Engineer: Which surface does this 75-residue minibinder cover? Its target is a bacterial tRNA (guanine-N(1)-)-methyltransferase C-terminal domain-containing protein.

Target sequence: MASNLYLGLVHHPVYDKRGEVVTTAVTNFDIHDISRCARTFGLGAFFIITPLESQVQLVERIISHWKQGEGSVYNPTRKESLSLVRISRSIDEADHEISRLHQKKAKRIATGASSYPECIGYGGLQRLLEDRDTPFFLLFGTGWGLTQEVKESSDYVLAPIEGKGYNHLSVRSAVAIILDRLLGERPPHPALSPEGRGKG

Starting binder: QELDINFDDYEEIYIFSDKDGNDYVLLIGKDGSKQLIKIDIEDGVLYIDSIKTVDDYSIYFDDDIIIVEPNSGYQ

Folding the sequences together gives this model.
């Protein structure tokens, strides 16, 4: 059964710290950690989004090595998680693939660390995700975040993770926290053990 | 020479471009060693252009933005 939630890790267009639009580095840590999160929470796919052909080709080779080469023989759980990884040259290209697969236009959800007018909350997004016929495309910006244009063209902007004066989570951490808030079951508190029951 | 890297040999792999459009792979070994490779692409095939001596460069990380600059002594 295919999930209706998809994840995009956007390497372009994103900001640098000076507000210029850049293309960020692709790293194996992001590929592995985010694919594990996506698999754990049952996402439909994890798109790496970069317009640079060198990055596309090298990432394809890295992923192929882990999925079908010596890496897959030694670590079959890595093969399973990496099977969700896709590469697209743009947000629009990934969106089109998702929308075609579901025969319905995907809803884009931008994320970010900064406040944005008219954000959707996590409870609101959880309710939207109950519509299993609509695909949703959750976008995470690398670098200093998704551009204003990407946020403005998205159907929703998700409320940021609240910080206490520090709000510079790595994208891998932001993905893990947000996916757990949207799709995870809150673990129950550990059952209280009868402490001091004749134990010494 | 075509790029032929066993990616399982490395702890971290970064794939990036600089402001001038030069493409690089930065490989960080499990012992912390660094190797910087400038690459080219022709007809969908990746080639090693040069393997850089890392100490000749300043490599800066601003989150996942990587800037490489050759060390220069202009006076």
């Amino acid at each position: 059964m295919a999930s209706n939630l998809y994840l995009g890790l956007v390497h372009h267009p994103v900001y640098d710290k000076r507000g210029e639009v850049v293309t960020t580095a692709v790293t194996n840590f992001d590929i592995h950690d985010i694919s594990r999160c996506a698999r754990t929470f049952g996402l439909g796919a994890f798109f790496i989004i970069t317009p640079l052909e060198s990055q596309v080709q090298l990432v394809e080779r890295i992923i192929s090595h882990w999925k079908q080469g010596e890496g897959s023989v030694y670590n079959p759980t890595r093969k399973e998680s990496l099977s969700l990884v896709r590469i697209s040259r743009s947000i629009d290209e990934a969106d089109h693939e998702i929308s075609r697969l579901h025969q319905k236009k995907a809803k884009r959800i931008a994320t970010g660390a900064s406040s944005y007018p008219e954000c959707i909350g996590y409870g609101g997004l959880q309710r939207l995700l109950e519509d299993r016929d609509t695909p949703f495309f959750l976008l995470f910006g690398t670098g200093w975040g998704l551009t204003q244009e990407v946020k403005e063209s998205s159907d929703y902007v998700l409320a940021p993770i609240e910080g206490k004066g520090y709000n510079h989570l790595s994208v891998r951490s932001a993905v893990a926290i947000i996916l757990d808030r949207l799709l995870g079951e809150r673990p129950p508190h550990p059952a209280l053990s009868p402490e001091g029951r004749g134990k010494g | 020479q075509e790029l032929d890297i066993n990616f399982d040999d490395y702890e971290e792999i970064y794939i990036f471009s600089d402001k001038d459009g030069n493409d690089y792979v930065l490989l960080i070994g499990k012992d912390g060693s660094k190797q910087l490779i400038k690459i080219d692409i022709e007809d969908g095939v990746l080639y090693i252009d040069s393997i850089k001596t890392v100490d000749d460069y300043s490599i800066y990380f601003d989150d996942d933005i990587i800037i490489v600059e050759p060390n220069s002594g202009y006076q």

Analyst: It covers the target strand around Ala25 to Thr27, the helix from Ser54 to Trp66, and the loop from Thr142 to Trp144. Binder strand 1 pairs with the backbone of target Val26 and Asn28. The structures and the direction of every binding change are computed, and no measurement confirms them. Each binder mutant is built on and compared with the reference, the best design so far.

Engineer: What does p.Tyr60Glu + p.Asp63Arg do?

Analyst: It underperforms badly in silico. Binder Tyr60, in strand 5, has no stable target contact, and loop residue Asp63 only grazes target Gly143. The mutant cannot be placed reliably, and those sparse contacts do not explain why.

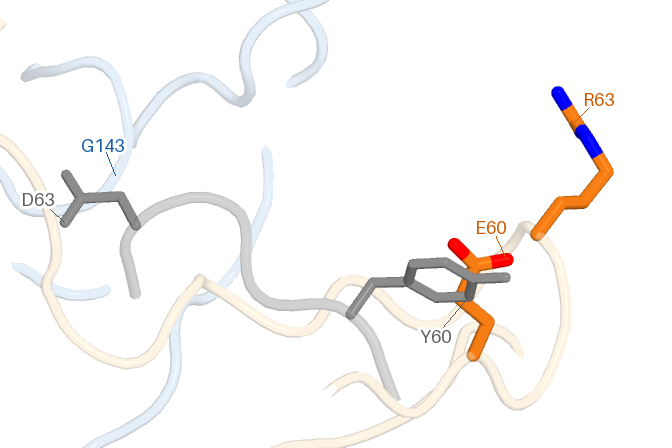
The p.Tyr60Glu + p.Asp63Arg edits are overlaid on the earlier pose, with old side chains gray, new ones orange and target Gly143 blue. Here and below, any dashes link polar atoms that lie close in one sampled model; the text counts only contacts that most of the models share.

Engineer: And p.Ile13Arg + p.Asp64Leu + p.Ile65Val?

Analyst: The predicted effect is strongly negative. In the reference, binder Ile13 pairs with target Asn28, Asp64 hydrogen-bonds to the backbones of target Ala25 and Gly143, and Ile65 lies against target Asp16 and Gly143. No dependable complex emerges. Charging a packed strand position or removing a polar loop side chain could each be responsible.

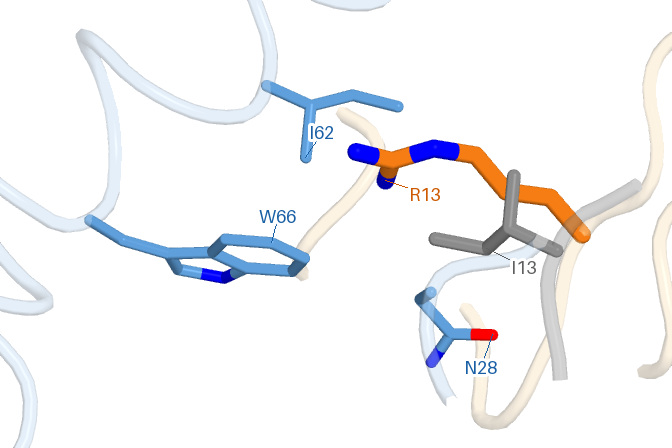
The p.Ile13Arg edit is overlaid on the earlier pose beside target Asn28, Ile62 and Trp66.

Engineer: How does p.Leu3Gln + p.Asp8Phe + p.Ile13Gln fare?

Analyst: It is predicted to weaken binding greatly, and its placement is uncertain. Binder Leu3 bonds to target Arg61 through its backbone, which glutamine could also do. However, phenylalanine cannot keep the salt bridge from binder Asp8 to target Arg78, and Gln13 makes a packed position polar. Either may contribute.

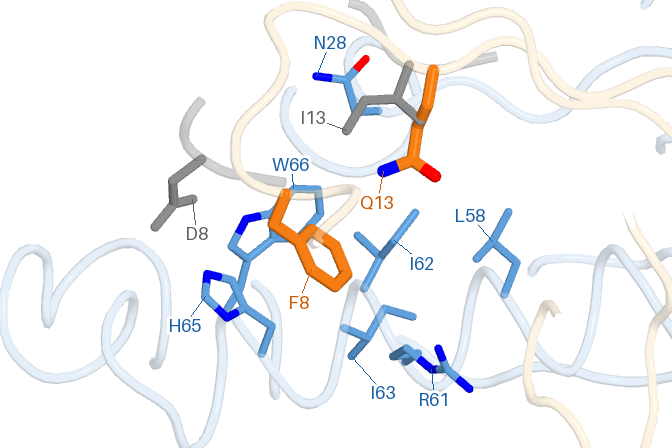
The p.Asp8Phe + p.Ile13Gln edits are laid onto the earlier pose near target Asn28, Arg61, His65 and Trp66.

Engineer: What about the loop edits p.Phe7Val + p.Gly44Ala?

Analyst: The pair is computed to be highly unfavorable. Binder Phe7 rests against target Leu58, Arg61 and Ile62, while Gly44 just brushes target Gln57. Valine may be too short to cover that helix face, or the loop may need glycine's flexibility. There is no trustworthy pose to settle it.

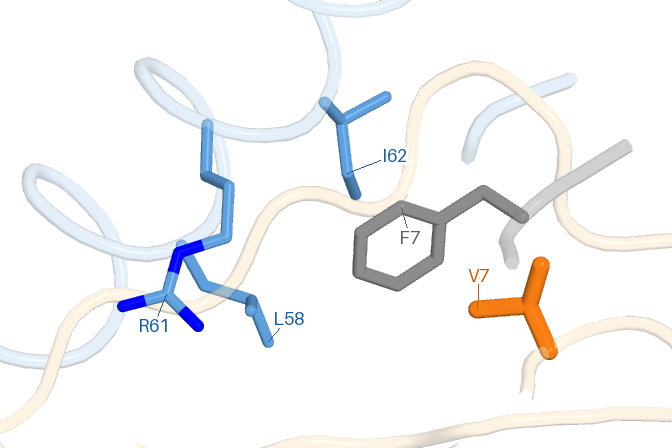
The p.Phe7Val edit is overlaid on the earlier pose with target Leu58, Arg61 and Ile62.

Engineer: And p.Glu12Asp + p.Leu46Lys + p.Asp62Glu, all in strands?

Analyst: This mutant underperforms by a wide margin in silico, with no clear docking position. In the reference, binder Glu12 meets target Phe29, Leu46 meets target Gln57 and Leu58, and Asp62 hydrogen-bonds to target Trp144. Lysine puts charge beside a hydrophobic residue, though the altered reach of either acid could also matter.

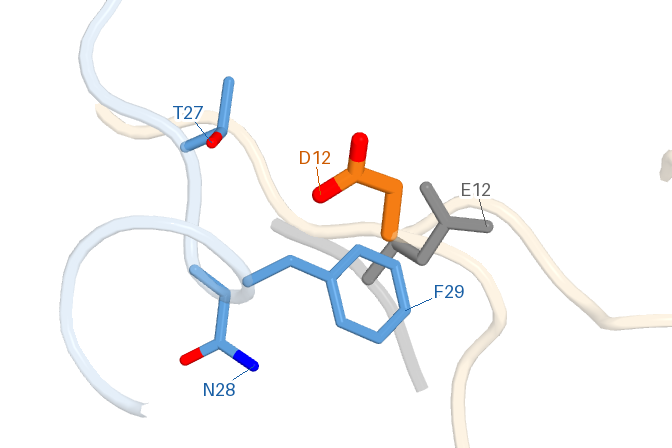
The p.Glu12Asp edit appears with target Thr27, Asn28 and Phe29.

Engineer: What happens with p.Asp23Leu + p.Ile65Tyr?

Analyst: Predicted binding is much weaker, and the pose is unreliable. Binder Asp23, in strand 2, hydrogen-bonds to target Ser54, which a leucine side chain cannot do. Tyrosine might also crowd the place where binder Ile65 meets target Asp16 and Gly143.

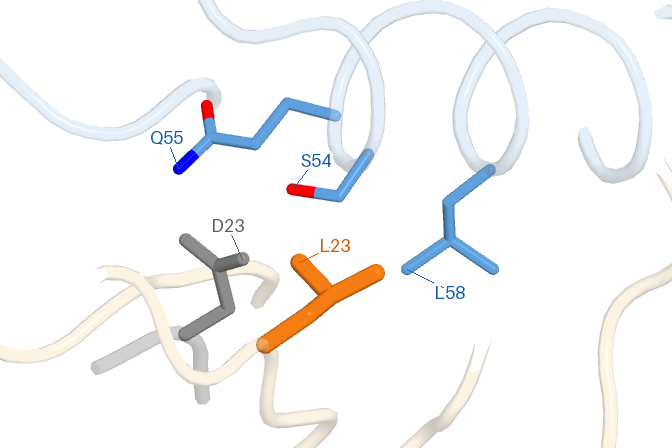
The p.Asp23Leu edit is shown beside target Ser54, Gln55 and Leu58.

Engineer: How about p.Glu11Asp + p.Gly44Met?

Analyst: The predicted effect is large and negative, so the starting design remains the reference. Binder Glu11 bonds to target Asn28 through its backbone, and Gly44 hardly reaches target Gln57. The mutant has no convincing placement. Aspartate suits strands less well and methionine may strain the loop, but both explanations are inferences.

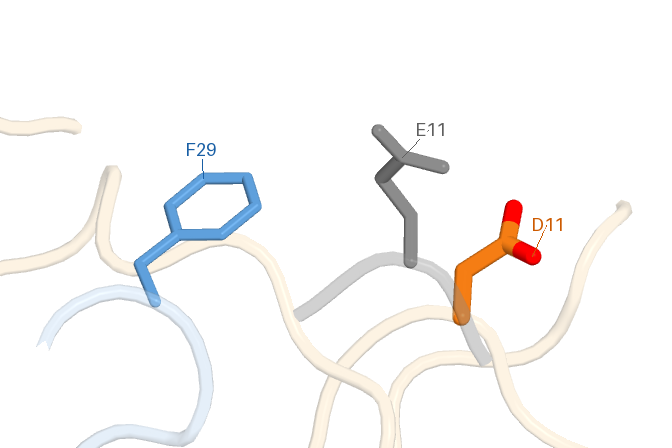
The p.Glu11Asp edit is laid onto the earlier pose near target Phe29.

Engineer: What does p.Ser17Gln + p.Asp56Asn + p.Ile66Val do?

Analyst: It outperforms the start in silico and becomes the reference. Binder Ser17, in strand 1, only skims target Leu52 and Ser54, whereas the longer Gln17 lies against target Leu52 and Gln55 and hydrogen-bonds to target Ser54. Target Gln55 gains bonds to binder Asp23 and the Phe16 backbone, losing one to the Ile15 backbone. Binder position 56 stays out of contact, and Val66 gives up isoleucine's contact with target Ala25. Glutamine's reach is a plausible cause, though it is not isolated.

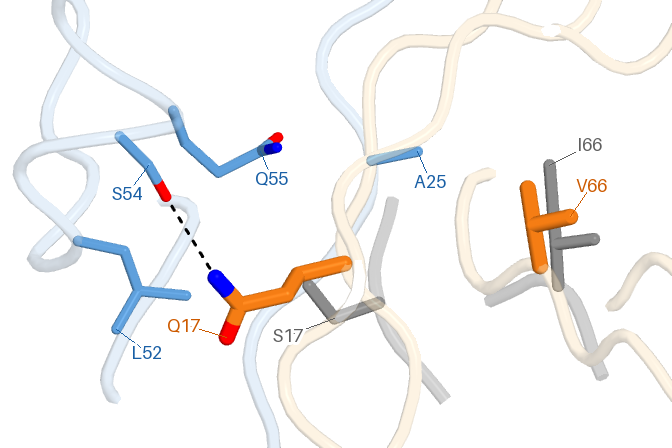
The p.Ser17Gln + p.Ile66Val edits appear with target Ala25, Leu52, Ser54 and Gln55.

Engineer: And p.Leu3Arg + p.Asn6Val + p.Glu12Arg?

Analyst: That set is computed to be very unfavorable and yields no credible complex. In the reference, the binder's Leu3 backbone bonds to target Arg61, Asn6 bonds to target His65, and Glu12 touches target Phe29. Added positive charge near target Arg61 may be repelled, and valine lacks asparagine's hydrogen-bonding amide.

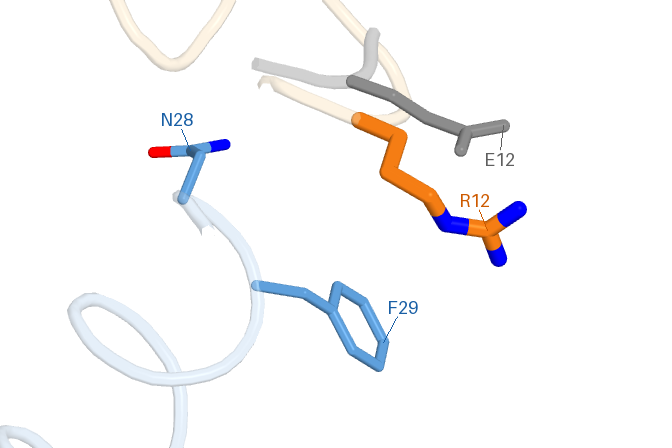
The p.Glu12Arg edit is shown with target Asn28 and Phe29.

Engineer: What about p.Phe16Ser alone, in strand 1?

Analyst: It is predicted to weaken binding. Both residues contact target Ala25 and bond through the backbone to target Gln55, so the contacts do not explain it. The ring may bury more surface or support the strand better.

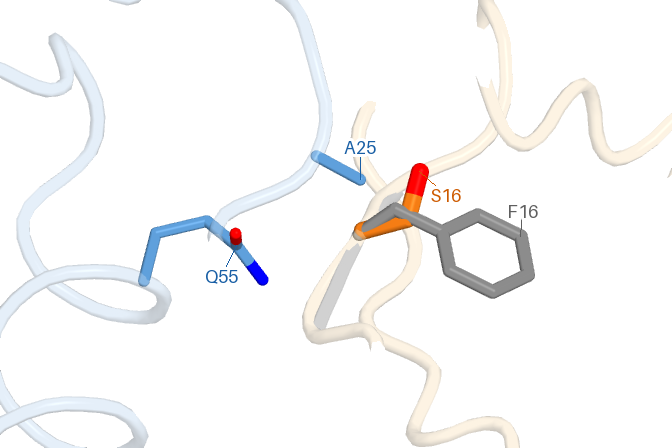
The p.Phe16Ser edit appears beside target Ala25 and Gln55.

Engineer: How does p.Asp63Arg + p.Ile67Tyr fare?

Analyst: The predicted effect is positive, and both edits enter the reference. Binder Asp63 has no lasting contact, but Arg63 lies against target Trp144 and hydrogen-bonds to target His168 and the Gly143 backbone. Its long chain and flat donor group suit such partners. Binder Tyr67, in strand 6, gains only a faint touch on target Asp16, while binder Gln17 loses its bond to target Ser54.

Arginine looks like the main contributor, without being isolated. Its presence here casts suspicion on p.Tyr60Glu in the earlier pairing, although the backgrounds differ.

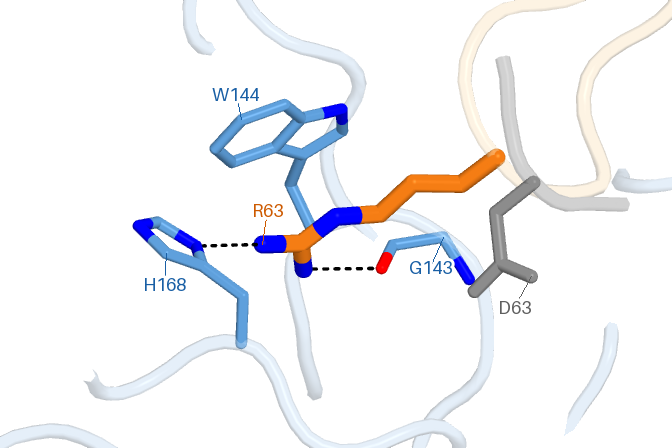
The p.Asp63Arg edit is shown with target Gly143, Trp144 and His168.

Engineer: And p.Ile13Glu + p.Asp64Glu?

Analyst: It underperforms severely in silico, with no reliable pose. Glutamate puts charge where binder Ile13 nestles against target Asn28. Binder Asp64 already sits near the like-charged target Asp30, and lengthening it might worsen that repulsion or disturb its bond to target Gly143.

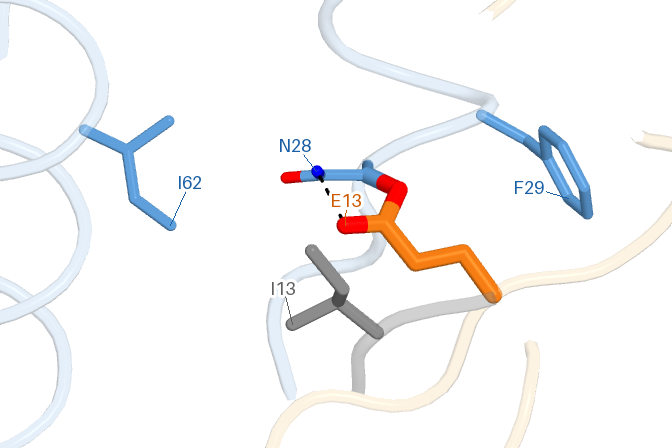
The p.Ile13Glu edit appears with target Asn28, Phe29 and Ile62.

Engineer: What does p.Leu46Val do in strand 4?

Analyst: It is computed to be favorable and is carried forward. Leucine contacts target Gln57 and Leu58, while valine contacts target Leu58 and Arg61. Binder Gln17 regains its bond to target Ser54, though binder Asp8 loses bonds to target His65 and Trp66. A compact, strand-favoring side chain may let the sheet settle better against the helix.

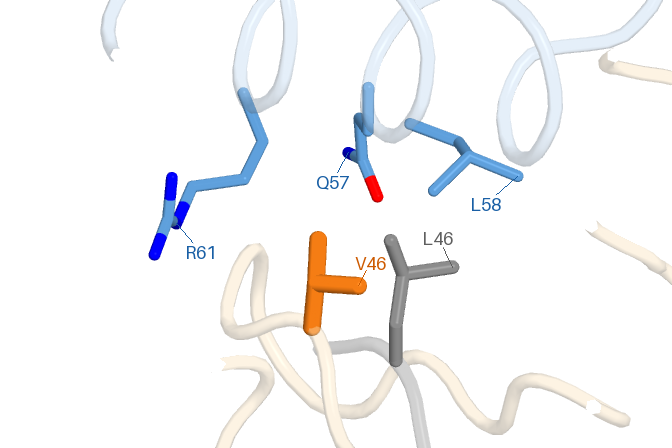
The p.Leu46Val edit is shown beside target Gln57, Leu58 and Arg61.

Engineer: How about p.Asp20Asn?

Analyst: The predicted effect is neutral, and the reference stays. Neither residue at this loop position holds a target contact, so its charge seems to matter little.

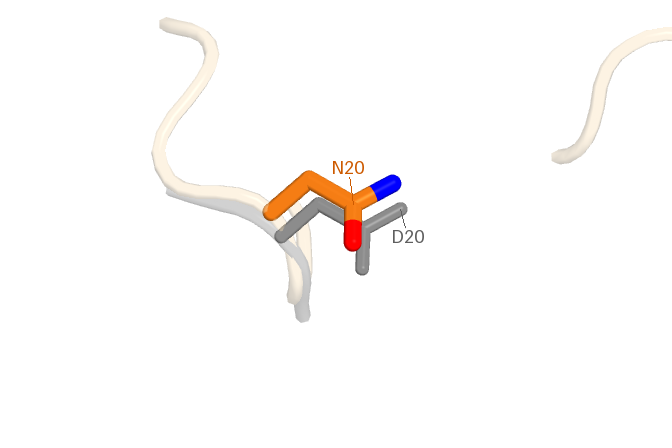
The p.Asp20Asn edit is shown with no target residue close enough to draw.

Engineer: And p.Asp9Leu + p.Lys30Pro + p.Asn71Lys?

Analyst: It performs about like the reference in silico and is not kept. These loop positions lack stable target contacts before and after, which may be why such different chemistry is tolerated.

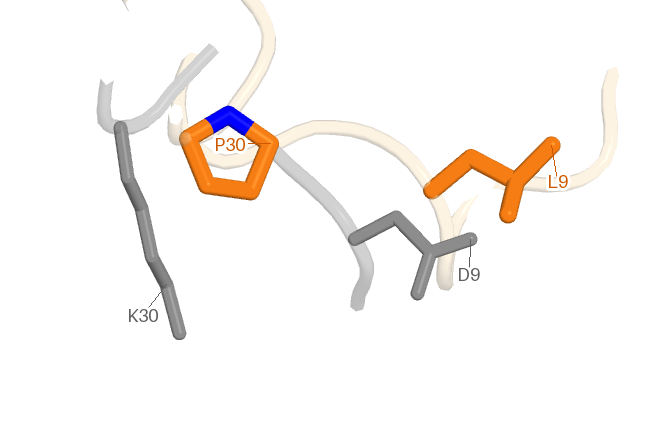
The p.Asp9Leu + p.Lys30Pro edits appear with no target residue in drawing range.

Engineer: What happens with p.Ser50Ala?

Analyst: Predicted binding is essentially unchanged, so serine stays. Neither residue engages the target from this spot in strand 4, and the hydroxyl appears dispensable.

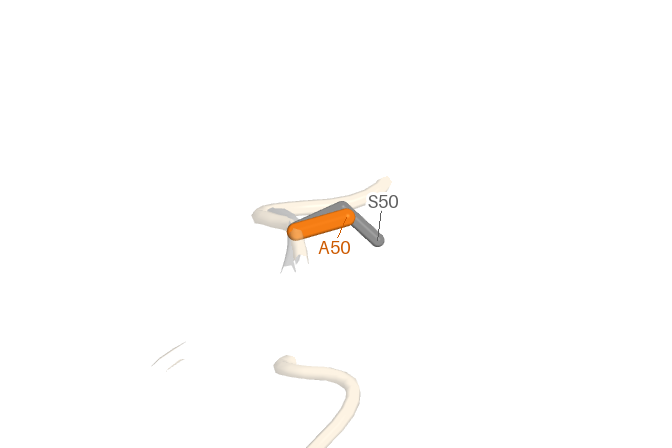
The p.Ser50Ala edit is shown without any nearby target residue.

Engineer: And p.Asn6Leu?

Analyst: It is computed to be neutral and is not adopted. In this background, either loop residue only grazes target His65. Binder Tyr14 gains contact with target Phe29 while binder Ile13 loses contact with target Trp66, perhaps an even trade.

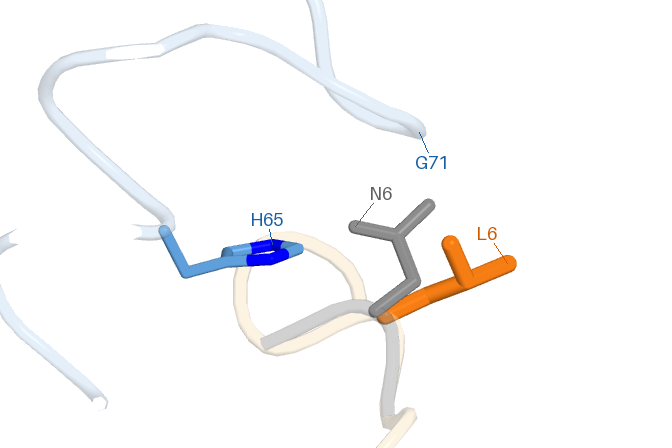
The p.Asn6Leu edit appears near target His65 and Gly71.

Engineer: Which design is best overall?

Analyst: The one carrying p.Ser17Gln + p.Leu46Val + p.Asp56Asn + p.Asp63Arg + p.Ile66Val + p.Ile67Tyr. It far outperforms the start in silico, and its interface is predicted with confidence.

Final binder: QELDINFDDYEEIYIFQDKDGNDYVLLIGKDGSKQLIKIDIEDGVVYIDSIKTVDNYSIYFDRDIVYVEPNSGYQ

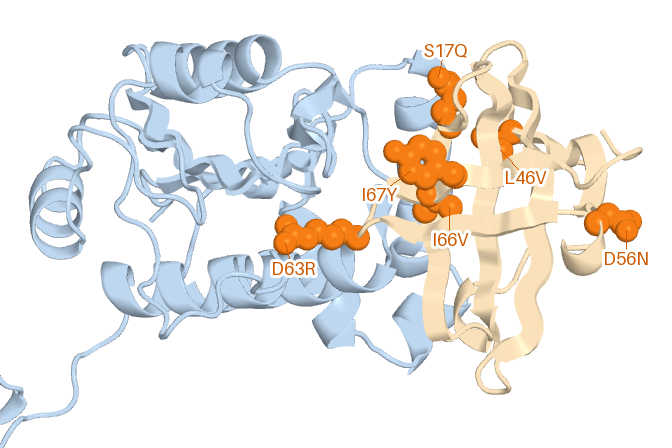
The whole final complex shows the target in pale blue and the binder in pale orange, with side chains that differ from the start as orange spheres.

Engineer: What does this target want from a binder?

Analyst: The predictions favor a strand paired with target Val26 and Asn28, carrying hydrophobic Ile13, Ile15 and Phe16. Over the target helix, they favor aromatic binder Phe7 against target Ile62, His65 and Trp66, and compact Val46 against target Leu58. Polar binder residues complete the interface: Gln17 and Asp23 at target Ser54 and Gln55, Asp8 at target Arg78, and Asp62, Arg63 and Asp64 around target Gly143 and Trp144.

They disfavor serine at binder position 16. Combined edits also argue, less certainly, against polar or charged residues at binder position 13, lysine at 46, shrinking Phe7, and replacing Gly44 or Asp64. Several positions away from the interface tolerate change, but offer no predicted gain in the mutants confined to them.